Sequence variants of a minibinder against Salmonella YicR

The surface covered by our binder was a mostly helical patch on the MPN domain of the UPF0758 protein YicR from Salmonella agona. Phenylalanine, methionine, isoleucine and valine gave it a hydrophobic character, with arginines, lysines and an aspartate alongside. Nothing here was measured: every structure and every effect on binding was predicted.

The target had this sequence: ALLSPEMTREFLQSQLTGEEREIFLVIFLDAQHRVLQHSRLFSGTLNHVEVHPREIVREAIKLNASAVILAHNHPSGCAEPSKADKLITERVIKCCQFMDIRVLDHLIIGRGEYVSFAERGWI

The 87-residue minibinder started as follows: DEFIRALRALARLVVELPVEEARREIRRQMREFKRLLAEPVDSPAARRLRRRTYDVLVDFAGAVFEGEESEAEARRVFARRLRRVLR

Computed backbone of the complex, before any changes:
Amino acid sequence: ALLSPEMTREFLQSQLTGEEREIFLVIFLDAQHRVLQHSRLFSGTLNHVEVHPREIVREAIKLNASAVILAHNHPSGCAEPSKADKLITERVIKCCQFMDIRVLDHLIIGRGEYVSFAERGWI
Amino acid sequence: DEFIRALRALARLVVELPVEEARREIRRQMREFKRLLAEPVDSPAARRLRRRTYDVLVDFAGAVFEGEESEAEARRVFARRLRRVLR
Repeated sequence: ALLSPEMTREFLQSQLTGEEREIFLVIFLDAQHRVLQHSRLFSGTLNHVEVHPREIVREAIKLNASAVILAHNHPSGCAEPSKADKLITERVIKCCQFMDIRVLDHLIIGRGEYVSFAERGWI
Repeated sequence: DEFIRALRALARLVVELPVEEARREIRRQMREFKRLLAEPVDSPAARRLRRRTYDVLVDFAGAVFEGEESEAEARRVFARRLRRVLR
């Protein structure tokens, strides 16, 4: 099924709001941007999750995905990305791009707020 | 077959190619392999071979773009693993 940006945000908020640990979730999409599945690929602590770009790519290839949407939560409630969040996003984009997988957005979910990298013009 | 022969040739040459040429050749083979994945597979053995080859290619991209290994070492590991898969 196709997701609008609003539907995507609402879904991610339903999945990630209130989580006590940082969860890194990926939505995998086909060439028409229909959702294939979503996966909670990495789980961390209250303020840290270790993300491995190769595992995102491996799952995307297994699912025959052409695009992904990235998301994670901040248990603190503040959705503003850290410097580390921006750096890992750049690495994920480069790794996916090498494999012809497009990263459409990265959303950070806080409490009652969110940040979209695409809305900020960073993607 | 032709795809497998190309990957074996790449495994032999990848340590000698300049960095950007090696990346371009690996990307070219990845695109061809993704195209072939859209085709029906005839056997479980063929499916396993394709998956193992993909794992090697993905691990190379990770090693390079995650910054965990020098590119020279990543290329040596890639060549060794690919030869093992394709034997």

From the binder's second helix, Ile26 and Arg27 lay against target Phe98, Met30 met target Met99, and Arg31 paired with target Asp100. From its third, Tyr54 rested on target Ile61, Phe65 reached target Phe98, and acidic side chains engaged target Arg54 and Arg58. Each candidate was made from, and compared with, the best design so far, which I'll call the incumbent.

Candidate 1. Taken together, Val64Ala and Phe65Gly probably disfavored predicted binding. Binder Val64 had no consistent partner on the target, but Phe65 had covered target Lys94, Cys95 and Phe98. The mutant could not be placed reliably. Losing an aromatic ring, or putting flexible glycine in a helix, may have been costly in this setting, and the starting design remained the incumbent.

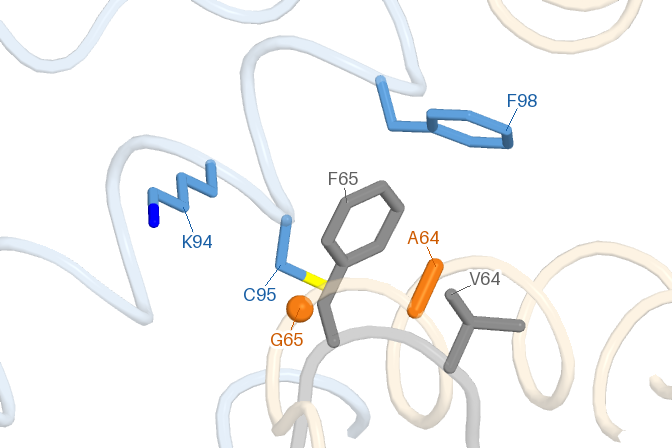
Phe65Gly and Val64Ala are shown with target Lys94, Cys95 and Phe98, with old side chains gray, new ones orange and target residues blue. Only one of the repeated predictions is pictured each time, with dashes for its possible hydrogen bonds; some don't hold up in repeat predictions, and the text doesn't count them.

Candidate 2. The binder received Tyr54Ile and Val64Ala, and the predicted outcome for binding was an improvement. Isoleucine kept the tyrosine's contact with target Ile61, while position 64 still made no lasting contact. Binder Leu57 now reached target Met99, although Asp59 lost its salt bridge to target Arg58. A compact aliphatic side chain may have suited target Ile61 better, but neither mutation was tested alone. Both were carried forward.

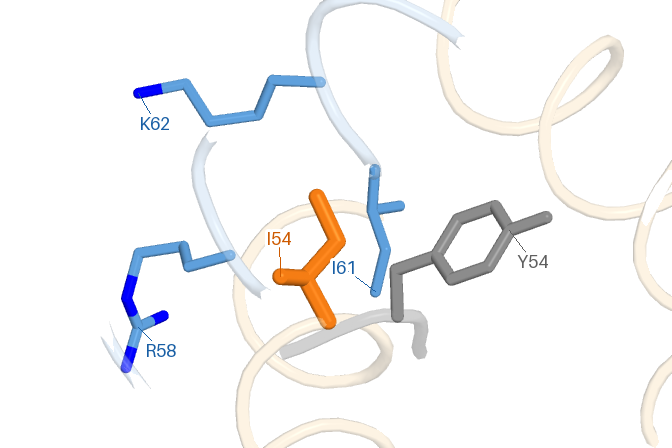
Tyr54Ile is shown with target Arg58, Ile61 and Lys62.

Candidate 3. Arg27Leu with Ile54Glu greatly weakened predicted binding. Binder Arg27 had leaned on target Gln97 and Phe98, and Ile54 on target Ile61; afterward, no trustworthy arrangement emerged. A carboxylate is expensive to bury against a hydrophobic side chain, which could explain the loss, though shortening residue 27 may also have mattered. The pair was dropped.

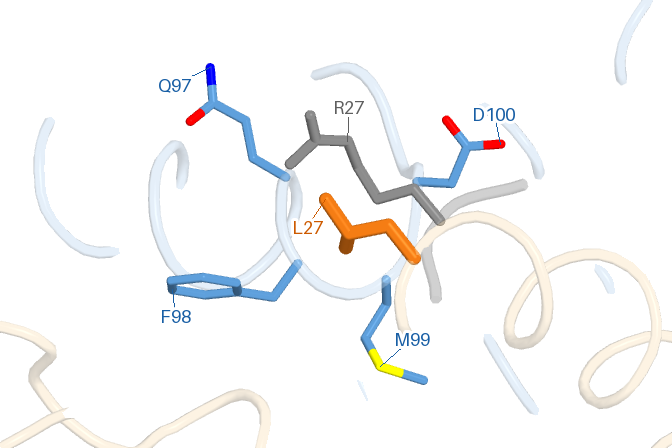
Arg27Leu is shown with target Gln97, Phe98, Met99 and Asp100.

Candidate 4. Lys34Arg seemed to leave predicted affinity about where it was. On the second helix, the lysine had hydrogen-bonded to the target backbone at Ala65 and Met99. Arginine kept those bonds and added the backbone of target Asp100. Either long, positive donor apparently served, so the incumbent kept its lysine.

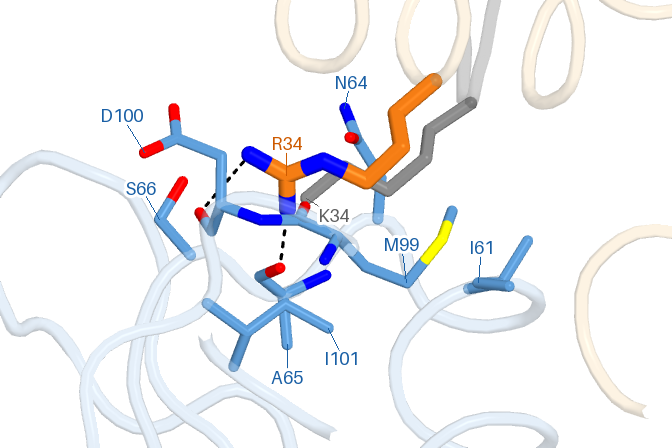
Lys34Arg is shown with target Ile61, Asn64, Ala65, Met99 and Asp100 among its neighbors.

Candidate 5. The variant carrying Val58Tyr and Asp59Gln was predicted to be strongly affinity-lowering. On the third helix, Val58 had nestled against target Arg54 and Arg58, and Asp59 had formed a salt bridge with target Arg54. With no dependable model of the new complex, we can only suspect crowding by tyrosine, the missing negative charge, or both. The incumbent stood.

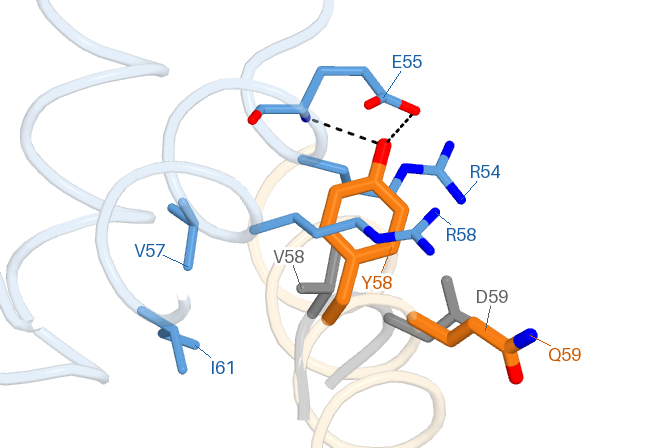
Val58Tyr and Asp59Gln are shown with target Arg54, Glu55, Val57, Arg58 and Ile61.

Candidate 6. Taken on its own, Asp59Arg appeared binding-neutral in the prediction and was not kept. The salt bridge to target Arg54 vanished, the new arginine found no regular partner, and contacts around target Phe98 were reshuffled. Since even a charge reversal was tolerated, Val58Tyr became the likelier cause of the previous decline.

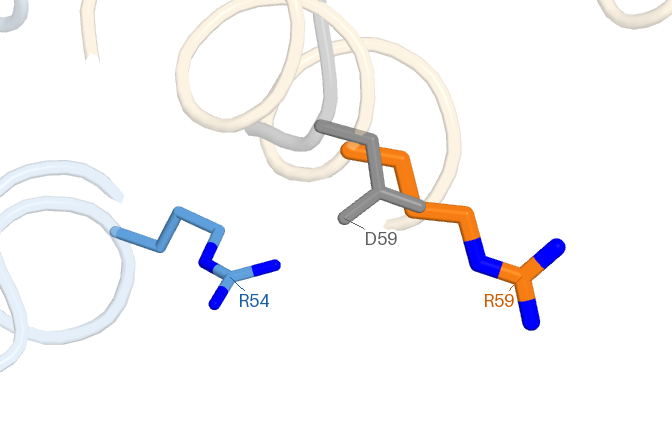
Asp59Arg is shown with target Arg54.

Candidate 7. The binder received Phe65Gly, and the predicted outcome for binding was a large improvement. Where the ring had lain on target Lys94, Cys95 and Phe98, glycine only grazed Arg91, Lys94 and Cys95. However, binder Leu57 gained contact with target Ile61, Ala61 with target Met99, and Ala64 with target Phe98, suggesting that removing bulk let the third helix settle closer. This new incumbent differed from the first candidate only by Tyr54Ile, so the value of the glycine apparently depended on its background.

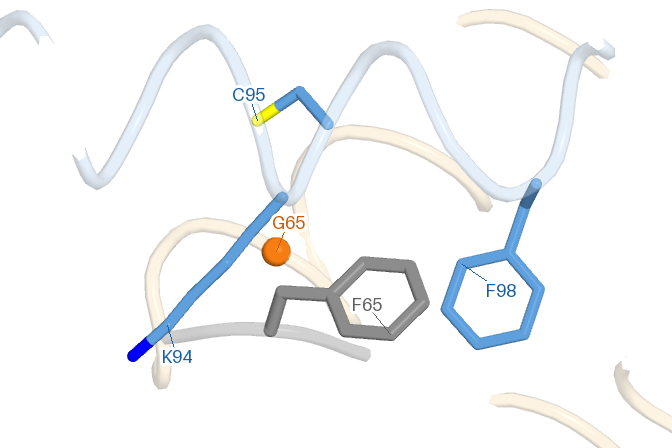
Phe65Gly is shown with target Lys94, Cys95 and Phe98.

Candidate 8. Ile26Leu with Val77Arg left predicted binding essentially unchanged. Binder residue 26 merely brushed target Phe98 before and after, and residue 77, on the fourth helix, had no steady partner in either form. Binder Arg27 slipped off target Phe98 without evident cost. Neither mutation was retained.

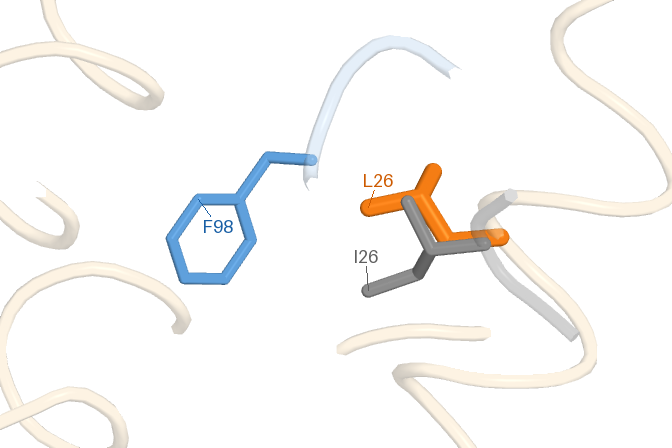
Ile26Leu is shown with target Phe98.

Candidate 9. Arg31Ile with Ile54Asp seemed to leave predicted affinity far lower. Binder Arg31 had been salt-bridged to target Asp100, and Ile54 had sat against target Ile61; the mutant's position was uncertain. Isoleucine cannot form that bridge, and an acid had again replaced a hydrophobic residue at position 54. Either could have been responsible, and both were discarded.

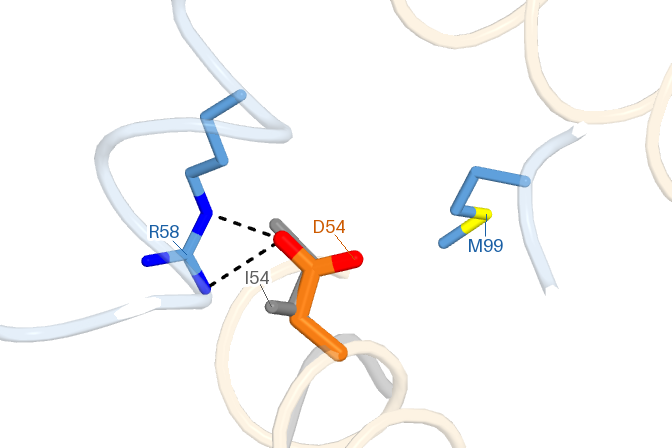
Ile54Asp is shown with target Arg58 and Met99, with the old binder laid onto the new pose.

Candidate 10. The combination of Met30Tyr and Ala61Leu was computed to be strongly affinity-lowering. Both original binder residues had touched target Met99, and Ala61 also met target Val57. No convincing complex was obtained, perhaps because larger side chains overfilled a close-fitting region. The incumbent stayed.

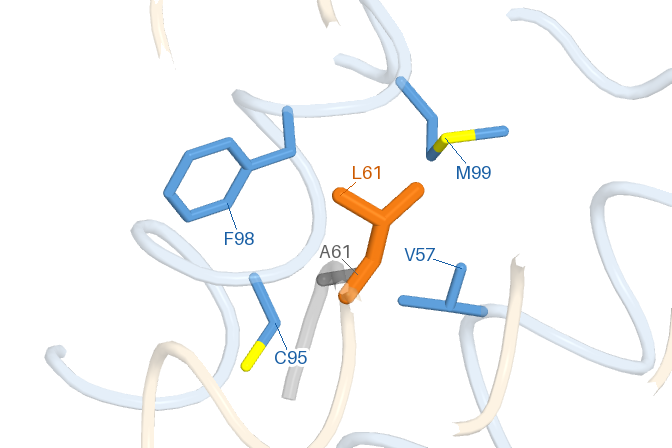
Ala61Leu is shown with target Val57, Cys95, Phe98 and Met99.

Candidate 11. Taken together, Ala9Arg and Gln29Asn appeared to disfavor predicted binding and were set aside. Neither position, on the first and second helices respectively, consistently touched the target before or after. Binder Arg27 lost its packing against target Gln97 and Phe98, and Arg31 against target Asp100, but the contacts did not reveal why.

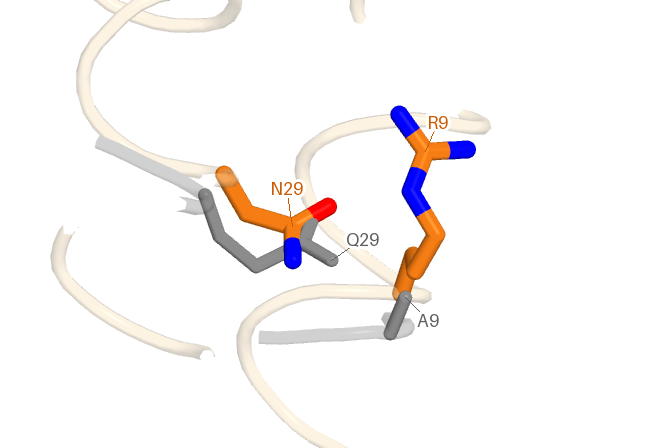
Ala9Arg and Gln29Asn are shown, with no target residue near enough to draw.

Candidate 12. The binder received Ile26Leu and Arg75Phe, and the computed outcome for binding was a large improvement. Whereas Ile26 had skimmed target Phe98, leucine packed against target Met99, and binder Lys34 picked up target Asn64. Residue 75, on the fourth helix, made no sustained target contact either way. Leucine had brought no gain alongside Val77Arg, so Phe75 may have helped indirectly, but the credit belonged to the pair. Both entered the incumbent.

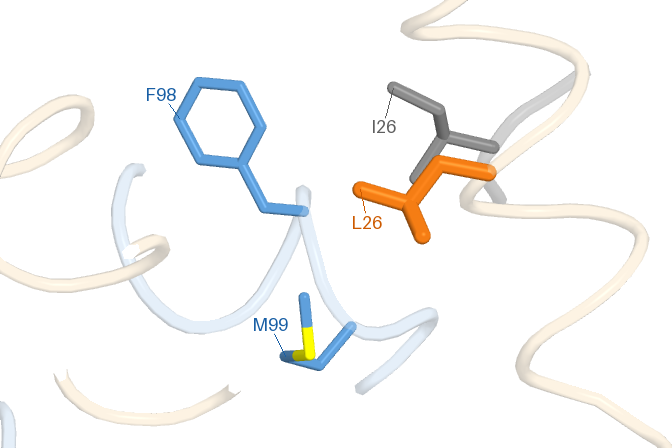
Ile26Leu is shown with target Phe98 and Met99.

Candidate 13. Ala9Arg alone left modelled binding about the same and was not adopted. Like alanine, arginine had no stable contact with the target. That pointed toward Gln29Asn as the liability in the eleventh candidate, although the incumbent had since changed.

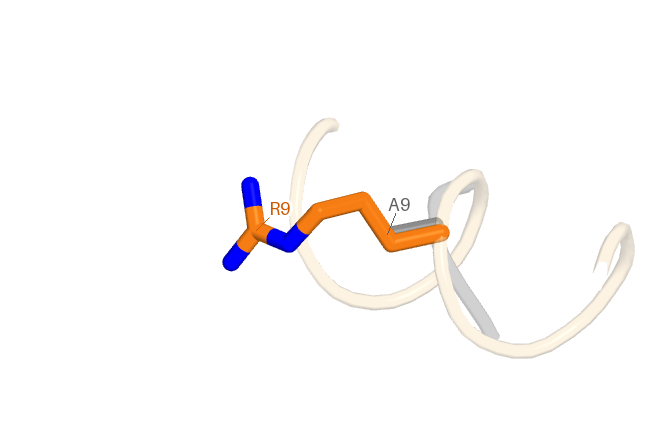
Ala9Arg is shown, with no target residue near enough to draw.

Candidate 14. Asp55Thr with Leu86Ala seemed to leave expected affinity where it was. Binder Asp55 had formed a salt bridge with target Arg58, which threonine scarcely reached, while residue 86 remained off the interface. This charge pair looked dispensable, perhaps because water competes well for such groups. The incumbent was unchanged.

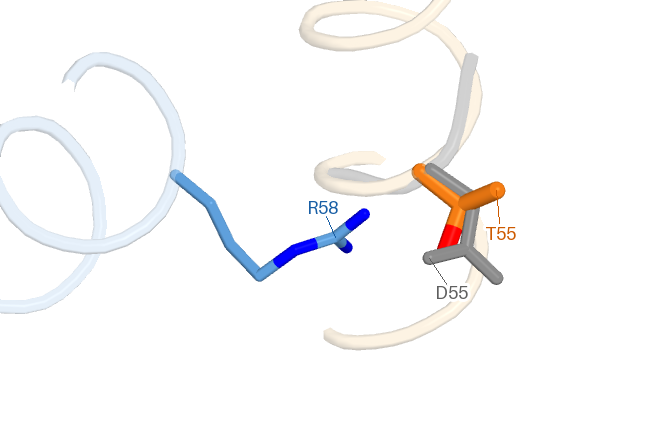
Asp55Thr is shown with target Arg58.

Candidate 15. The single variant Met30Tyr was predicted to be strongly affinity-lowering. Tyrosine still met target Met99, but binder Arg23, Leu26 and Arg27 lost contact with target Phe98, Met99 and Gln97 respectively, while Leu37 and Ala38 gained contacts farther along. The rigid ring may have tilted the second helix where flexible methionine had fitted. Methionine stayed, and the result suggested that tyrosine alone could have accounted for the tenth candidate's decline.

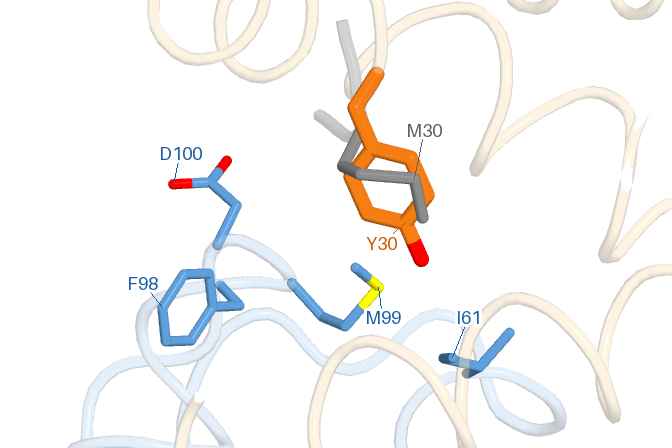
Met30Tyr is shown with target Ile61, Phe98, Met99 and Asp100.

Candidate 16. Taken together, Ala38His and Ala61Val appeared binding-neutral in the prediction. Both alanines had made only glancing contact. Histidine hydrogen-bonded to the target backbone at Ile61 and Lys62 and rested on Asn64, while valine fitted against target Val57, Cys95 and Met99. Losses elsewhere, including the salt bridge from binder Arg31 to target Asp100, may have offset these gains. The pair was not kept.

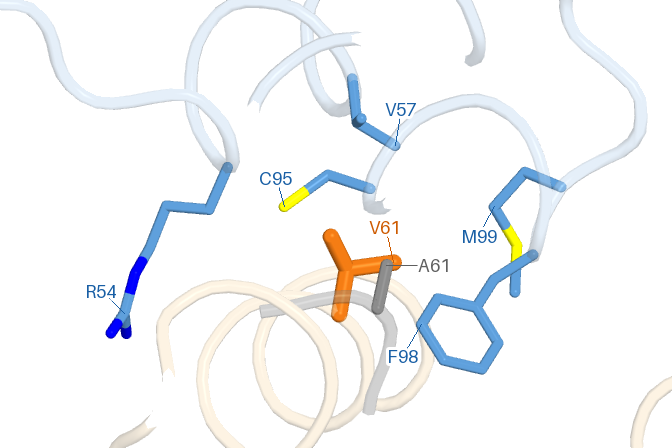
Ala61Val is shown with target Arg54, Val57, Cys95, Phe98 and Met99.

Candidate 17. The binder received Phe33Met and Phe78Leu, and the predicted outcome for binding was no appreciable change. Neither position engaged the target steadily before or after, and both stayed hydrophobic, which may have preserved the fold. Binder Glu66 lost its salt bridge to target Arg54, while Lys34 regained a hydrogen bond to the backbone of target Ala65. The incumbent held.

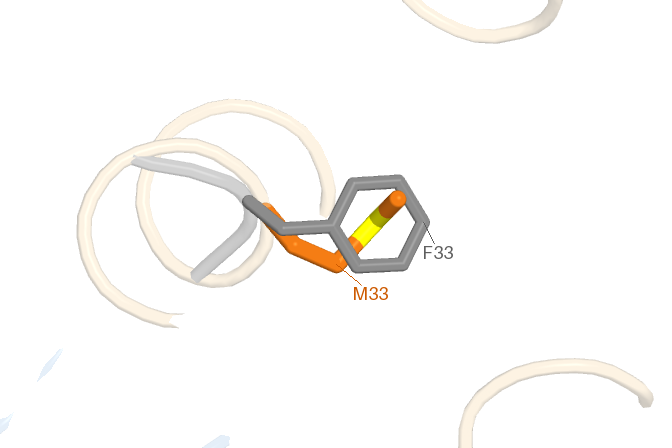
Phe33Met is shown, with no target residue near enough to draw.

The best design overall was the twelfth candidate, carrying Ile26Leu, Tyr54Ile, Val64Ala, Phe65Gly and Arg75Phe. It ranked far above the start in predicted binding, and its interface was modelled with confidence.

Its sequence was: DEFIRALRALARLVVELPVEEARRELRRQMREFKRLLAEPVDSPAARRLRRRTIDVLVDFAGAAGEGEESEAEAFRVFARRLRRVLR

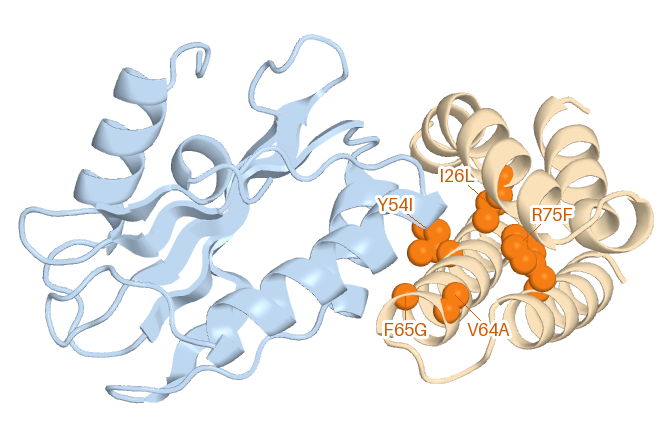
The whole final complex is shown with the target pale blue, the binder pale orange and the side chains that differ from the start as orange spheres.

So what did this target want from a binder? The predictions favored a close hydrophobic fit over target Ile61, Phe98 and Met99. On the binder, that meant flexible methionine at 30, aliphatic side chains at 26, 54, 57 and 58, phenylalanine at 60, and small residues at 61, 64 and 65. Glycine at 65 paid off with isoleucine at 54 in place, and leucine at 26 in company with phenylalanine at 75.

Around that center, the favored design set Arg27 against target Gln97 and Phe98, Arg31 against target Asp100, and a positive hydrogen-bond donor at 34 against the target backbone. Individual salt bridges to the target's arginines appeared expendable, and extra contacts did not guarantee a gain. The predictions argued most clearly against tyrosine at binder position 30 and, from paired mutations only, against an acid at 54 or a bulky ring at 58.